User: An exposed tryptophan on a strand stands out at this site on DamX, a cell division protein from Pseudomonas fluorescens. I have a minibinder aimed at it.

Target: MTVAKAAGGSWYAGQPTGNYVVQILGTSSESAAQNFVKEQGGEYRYFKKVLNGKPLYVITYGNFANRDAAVSAIKALPAKVQAGKPWPRTVASVQQELATTR

Starting binder: SRRALRRFLDDLAAVVDSATSPANLVARATSVGDLYFYAYELSEDESEIIAEAFAEFKEVMSEYQDKPLAAMRRALRRFIRRLRQ

Structure prediction before any mutation:
Amino acid sequence: MTVAKAAGGSWYAGQPTGNYVVQILGTSSESAAQNFVKEQGGEYRYFKKVLNGKPLYVITYGNFANRDAAVSAIKALPAKVQAGKPWPRTVASVQQELATTR
Amino acid sequence: SRRALRRFLDDLAAVVDSATSPANLVARATSVGDLYFYAYELSEDESEIIAEAFAEFKEVMSEYQDKPLAAMRRALRRFIRRLRQ
Repeated sequence: MTVAKAAGGSWYAGQPTGNYVVQILGTSSESAAQNFVKEQGGEYRYFKKVLNGKPLYVITYGNFANRDAAVSAIKALPAKVQAGKPWPRTVASVQQELATTR
Repeated sequence: SRRALRRFLDDLAAVVDSATSPANLVARATSVGDLYFYAYELSEDESEIIAEAFAEFKEVMSEYQDKPLAAMRRALRRFIRRLRQ
């Protein structure tokens, strides 16, 4: 019996829990998240969470061994992306959100 | 605006007080913020005040993710107390 999973969530489950990702932005539109990831390429991914029965798609950047590396990576992001005030969070915290979506 | 901010801070404090780990705290506090920003219908003034408070909360929260839960909880309680004044 197959249990439906949030889009993109399996990548986060496979990463070291102490690593960091940079949270970039959230959107209610999956197509907007997909377009962002496609256009920016590289290290961008997204996951789905549900808030009051409504989907929210969260875009993250990278996979960093520690907070300092994630902070440094933020400084190298394009100015347009930095304007959204991206912030570092642990993979463990993302896994926690994905586990509670169900 | 003041009422909405108080309600938001109360919801965050409940998470801070009941969290079981730093990761649990970050996940649950982020969801509180997302509910206010993406799910609740707030006036423009309410949205601006809450967005600013949450941005500052996230800065403190992010700084303490690799610290013991007790230290993270203390720092976030101190932050919330400051905003309630």

How does it sit?

Reply: The binder's second and third helices flank that tryptophan, the target's Trp87. The second also spans the target's helix around Ser93 and strands around Leu51, while the third and its following loop meet the target's Arg67 and Pro88 to Thr90. All structures and binding effects here are computed predictions, not measurements.

User: The first round is Ser62Glu, in the binder's third helix. What happens?

Reply: It ranks lower, so the starting design remains the incumbent. Serine hydrogen-bonds to the target's Arg67 and Pro88 backbone, whereas glutamate only rests against Trp87 and Pro88. The binder's Ser31 also loses its bond to target Lys49. A short hydroxyl side chain probably fits these polar partners better.

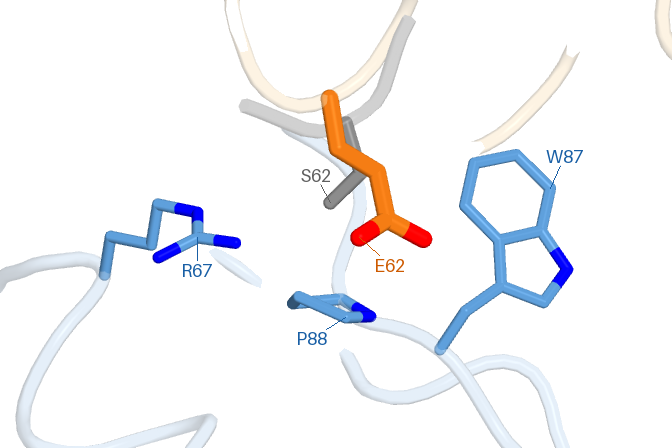
Ser62Glu, with the old side chain gray, the new one orange, and the target's Arg67, Trp87 and Pro88 blue. Here and below, any dashes link polar atoms that lie close in one sampled model; the text goes by what most predictions agree on, which may be fewer bonds.

User: What about Ser31His, in the second helix?

Reply: It is predicted to boost binding and becomes the incumbent. Serine hydrogen-bonds to the target's Lys49 and Glu97. Histidine gives up Glu97, keeps Lys49 and lies against Leu51. Its ring seems suited to a spot with both polar and hydrophobic neighbors.

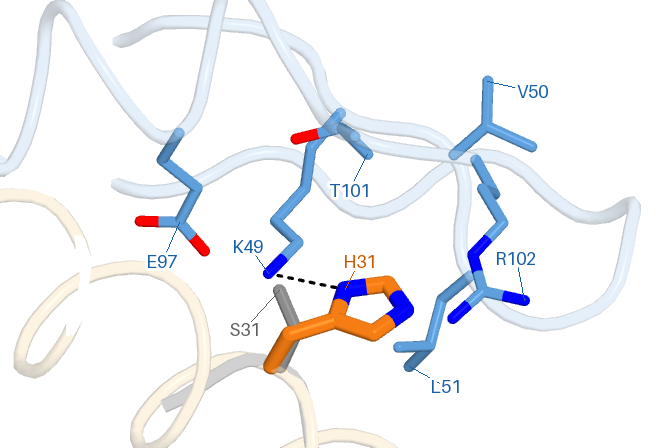
Ser31His with the target's Lys49, Leu51 and Glu97.

User: And Ala23Ile, earlier in that helix?

Reply: It scores far below the incumbent and is dropped. Alanine nestles against the target's Ala92 and Ser93. Isoleucine also reaches Gln96, but the binder's Asn24 loses its hydrogen bond to Gln96, and its Ala27 leaves target Glu97. The added bulk probably disturbs how the helices meet.

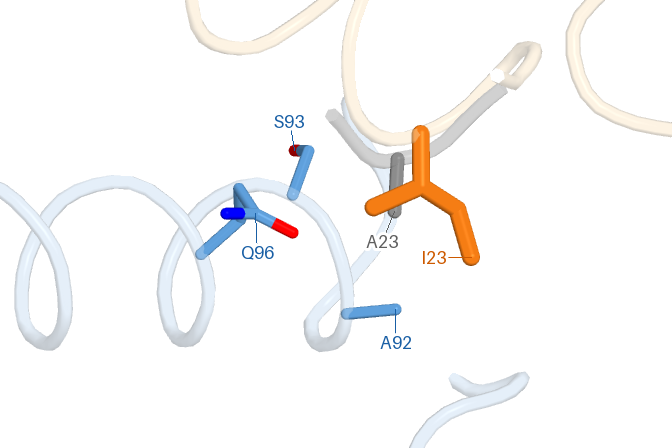
Ala23Ile with the target's Ala92, Ser93 and Gln96.

User: How does Leu35Ala + Tyr38Leu fare, further along?

Reply: The pair is predicted to be harmful and is not kept. Leu35 covers the target's Leu51, which alanine only grazes. Tyr38 spans the target's Gly26, Leu51 and Leu56, while leucine reaches just Leu51. Less hydrophobic surface is presumably buried, though neither change can be blamed individually.

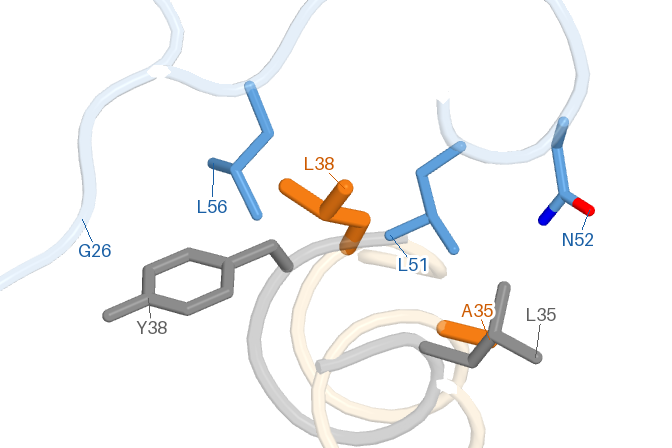
Leu35Ala + Tyr38Leu with the target's Gly26, Leu51, Asn52 and Leu56.

User: What does Ala27Glu do, midway along the second helix?

Reply: It ranks about level, so the incumbent stays. Like alanine, glutamate touches the target's Gln96 and Glu97. It adds a salt bridge to Arg102 but brings negative charge close to Glu97. The binder's His31 trades target Leu51 for Arg102, and its Asn24 loses the Gln96 bond. Gains and losses may cancel.

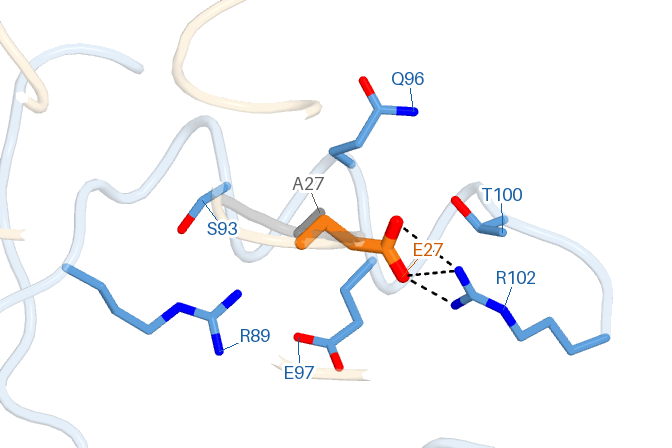
Ala27Glu with the target's Gln96, Glu97 and Arg102.

User: And Glu63Asn, in the third helix?

Reply: It is predicted to be harmless, without displacing the incumbent. Glutamate only brushes the target's Arg67. Asparagine hydrogen-bonds to it, and the binder's Glu59 gains a salt bridge there. These bonds may add little because water competes for the same groups.

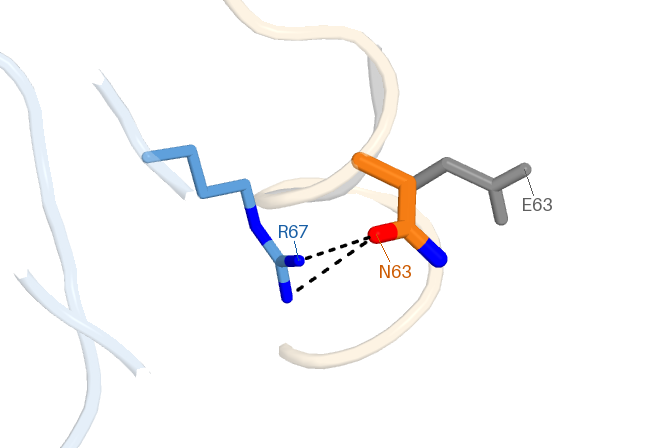
Glu63Asn with the target's Arg67.

User: What about Thr30Ala + Phe37Leu, both in the second helix?

Reply: The pair ranks higher and joins His31 in the new incumbent. Thr30 skims the target's Gln23, Trp87, Arg89 and Glu97, whereas alanine settles against Trp87. Neither residue at binder position 37 has a lasting target contact. A small nonpolar group plausibly suits the tryptophan ring, but the pair shares the credit.

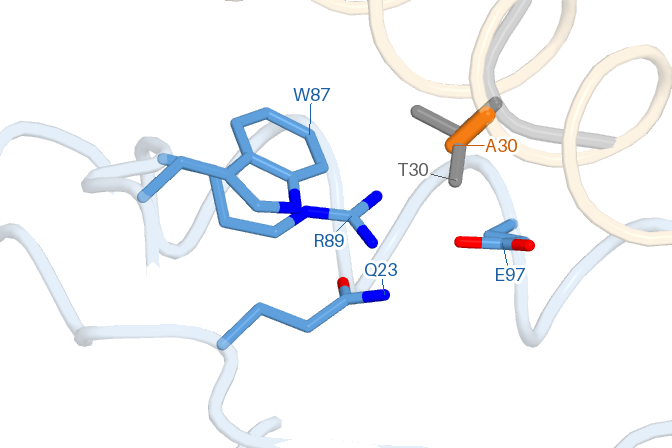
Thr30Ala with the target's Gln23, Trp87, Arg89 and Glu97.

User: Does Lys67Arg, in the binder's loop after the third helix, matter?

Reply: It scores about the same and is left out. Both side chains are positive, and neither consistently touches the target.

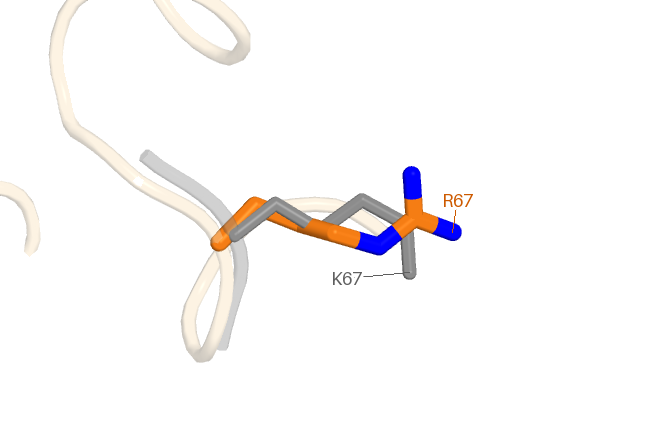
The binder's Lys67Arg, with no target residue near enough to draw.

User: How about Asn24Glu + Phe54Trp, in the second and third helices?

Reply: The ranking hardly moves, and the incumbent holds. Asn24 hydrogen-bonds to the target's Gln96, which glutamate merely touches. Neither ring at binder position 54 engages the target. Elsewhere, the binder's Lys58 gains a bond to the target's Lys85 backbone, while its Ala23 leaves target Ser93.

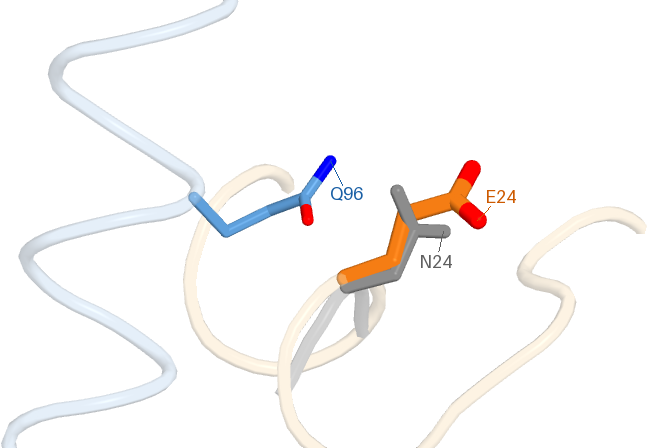
Asn24Glu with the target's Gln96.

User: And Asn24Glu + Asp45Gly, the latter in the third helix?

Reply: This pair also ranks level and is not adopted. The hydrogen bond to the target's Gln96 again becomes simple contact, and binder position 45 has no regular target partner before or after.

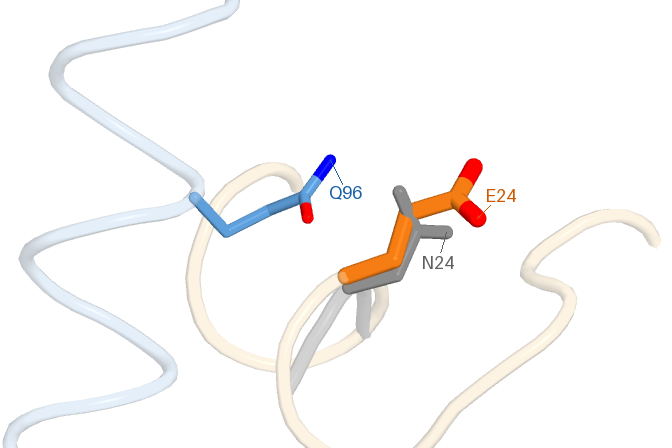
Asn24Glu, from the pairing with Asp45Gly, beside the target's Gln96.

User: What does Asn24Glu do alone?

Reply: It is predicted to diminish binding, so asparagine stays. The bond to the target's Gln96 goes, as does binder Ala23's contact with target Ser93. The shorter amide may fit better, but both pairs lose that bond without falling, and the contacts do not clearly explain the difference.

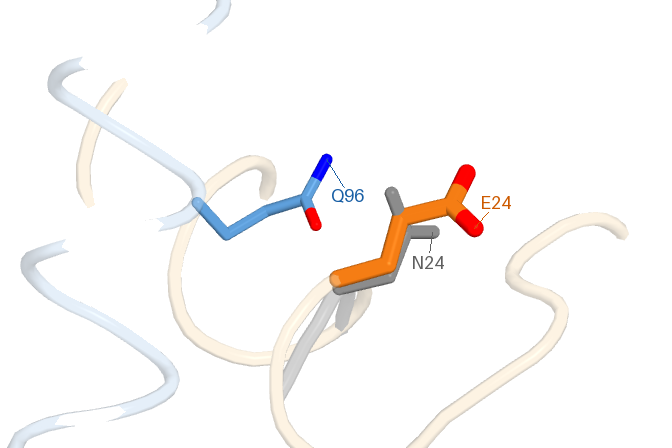
Asn24Glu alone with the target's Gln96.

User: What of Glu56Ala, in the third helix?

Reply: It is predicted to be neutral, leaving the incumbent in place. Neither residue engages the target, so the lost charge appears unimportant to the interface.

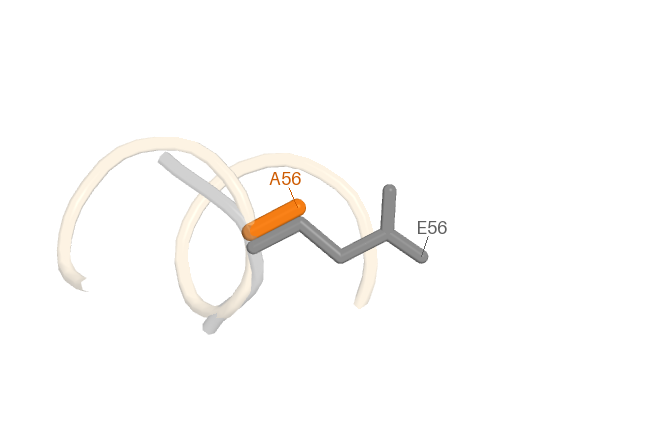
Glu56Ala, with no target residue within drawing range.

User: And Ala23Tyr + Asp66Lys, in the second helix and the loop after the third?

Reply: By the model, this design is less likely to bind, and it is discarded. Tyrosine keeps the target's Ala92 but swaps Ser93 for Thr90. Asp66 grazes the target's Tyr20, while lysine rests on it and hydrogen-bonds to the Gly18 backbone. The binder's Asn24 loses its Gln96 bond, and its Gln65 leaves Tyr20. Crowding at position 23 would echo the isoleucine result, although the lysine may contribute.

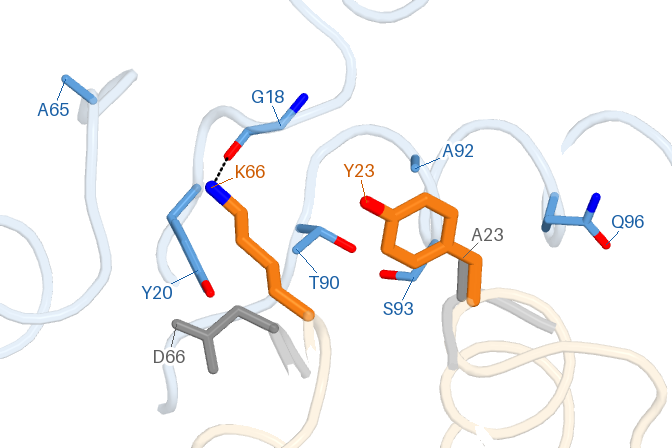
Ala23Tyr + Asp66Lys with the target's Gly18, Tyr20, Thr90, Ala92 and Ser93.

User: What happens with Ile50Val, in the third helix?

Reply: It scores level with the incumbent, which stays. Neither side chain holds a target contact, and trimming a methyl group seems tolerated.

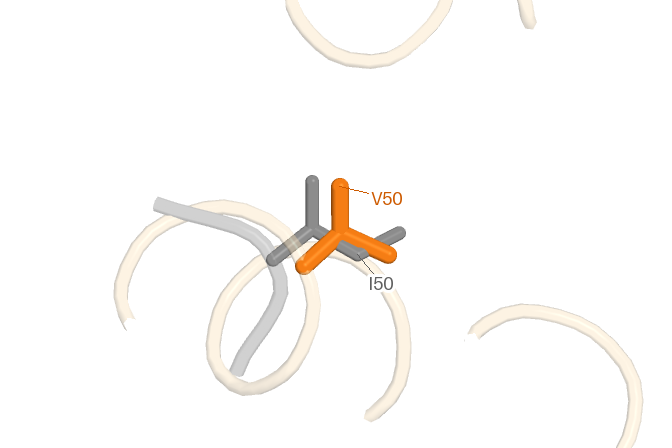
Ile50Val, with no target residue close enough to show.

User: And Lys58His, in the same helix?

Reply: It is predicted to be harmless but is not carried forward. Both residues lie against the target's Trp87. Histidine adds a hydrogen bond to the Lys85 backbone, and the binder's Ala55 also reaches Lys85, with no evident benefit.

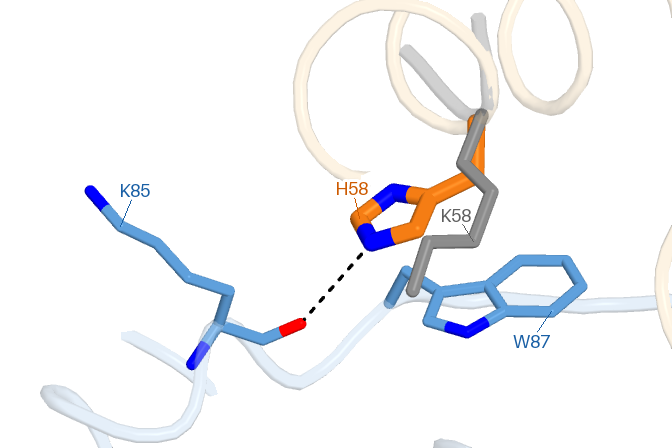
Lys58His with the target's Lys85 and Trp87.

User: What about Lys58Phe?

Reply: It ranks lower, so lysine remains. Phenylalanine still touches the target's Trp87, so the contacts alone do not explain the drop. Lysine and histidine both have polar groups, which may suit the area beside the Lys85 backbone better than a purely hydrophobic ring.

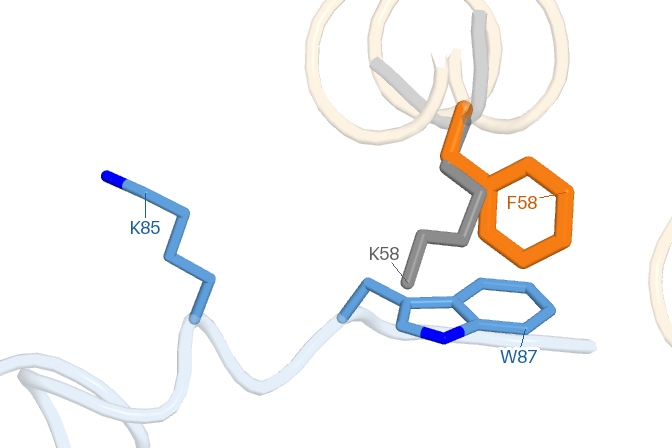
Lys58Phe with the target's Lys85 and Trp87.

User: How does Ala27Asn fare, in the second helix?

Reply: It is predicted to be very harmful and is dropped. Asparagine keeps alanine's contact with the target's Glu97 but loses Gln96, and the binder's Asn24 now bonds to Gln96 through backbone instead. Size alone cannot explain this, since glutamate is tolerated. Asparagine favors helices less and lacks glutamate's compensating salt bridge, either of which may matter.

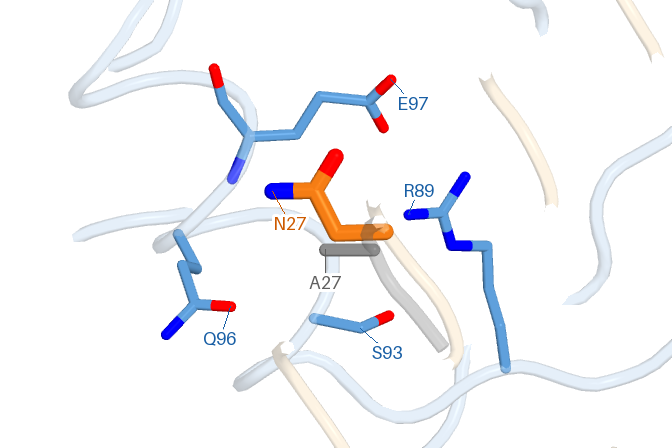
Ala27Asn with the target's Gln96 and Glu97.

User: And Ala23Val + Ser62Glu?

Reply: The pair scores far below the incumbent and is rejected. Like isoleucine, valine adds contact with the target's Gln96, while the binder's Asn24 loses its bond there and its Ala27 leaves target Glu97. Glu62 forms a salt bridge with target Arg67 but gives up serine's hydrogen bonds, including that to the Pro88 backbone. Earlier rounds suggest both changes could contribute.

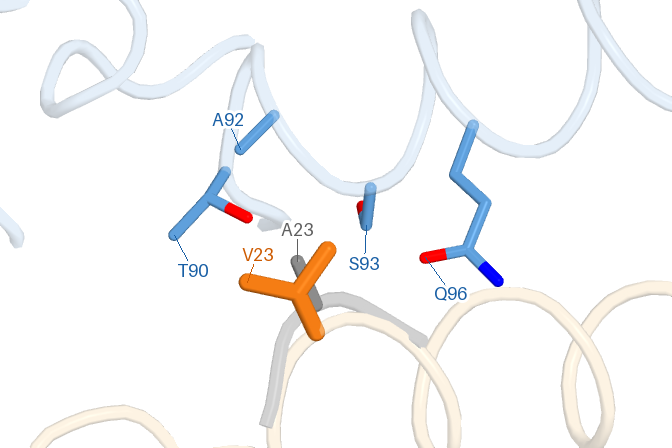
Ala23Val with the target's Thr90, Ala92, Ser93 and Gln96.

User: What does Ala39Val do, late in the second helix?

Reply: It ranks about the same, and alanine is retained. Both residues touch the target's Leu51, so the extra bulk finds no new partner, and the binder's Ala30 loses contact with target Trp87.

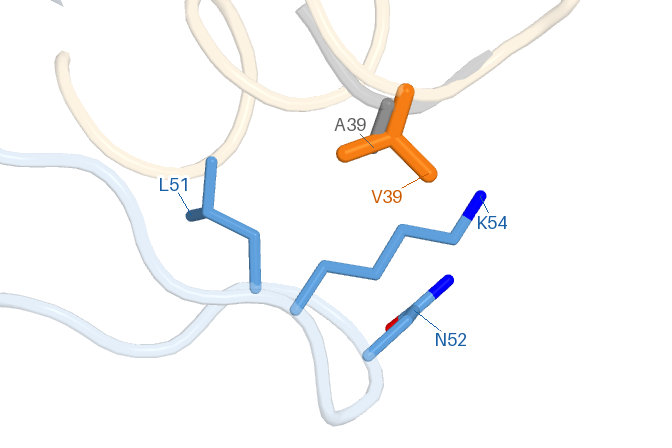
Ala39Val with the target's Leu51, Asn52 and Lys54.

User: Which design comes out best, and what does this target want?

Reply: The best carries Thr30Ala + Ser31His + Phe37Leu. It ranks far above the start, with a confidently predicted interface.

Final binder: SRRALRRFLDDLAAVVDSATSPANLVARAAHVGDLYLYAYELSEDESEIIAEAFAEFKEVMSEYQDKPLAAMRRALRRFIRRLRQ

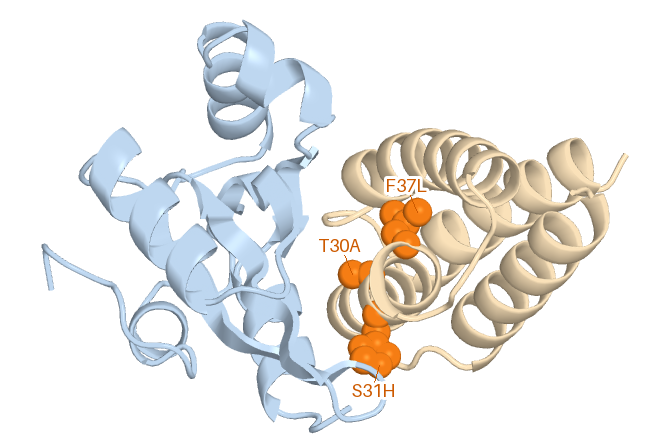
The final complex, with the target pale blue, the binder pale orange, and side chains that differ from the start as orange spheres.

The predictions favor covering two hydrophobic patches. The target's Trp87 is surrounded by the binder's Val26, Ala30, Lys58 and Met61, with lysine or histidine preferred over phenylalanine at 58. Ala30's benefit is seen only together with Leu37. At the target's Leu51 and Leu56, the predictions favor keeping the bulk of binder Leu35 and Tyr38, with His31 both touching Leu51 and hydrogen-bonding to target Lys49.

Against the target's helix, they favor alanine at binder position 23, alanine or glutamate at 27 and, less firmly, asparagine at 24. On the other flank, they favor the binder's small Ser62, bonded to target Arg67 and the Pro88 backbone. Binder Asp34 forms a salt bridge with target Lys49, and binder Gln65 bonds to target Pro88 and Thr90, though neither is varied.

The changes to avoid, by the model, are bulk at binder position 23, asparagine at 27, glutamate at 62, and shrinking 35 and 38 together. Extra polar bonds around the rim bring no predicted gain by themselves.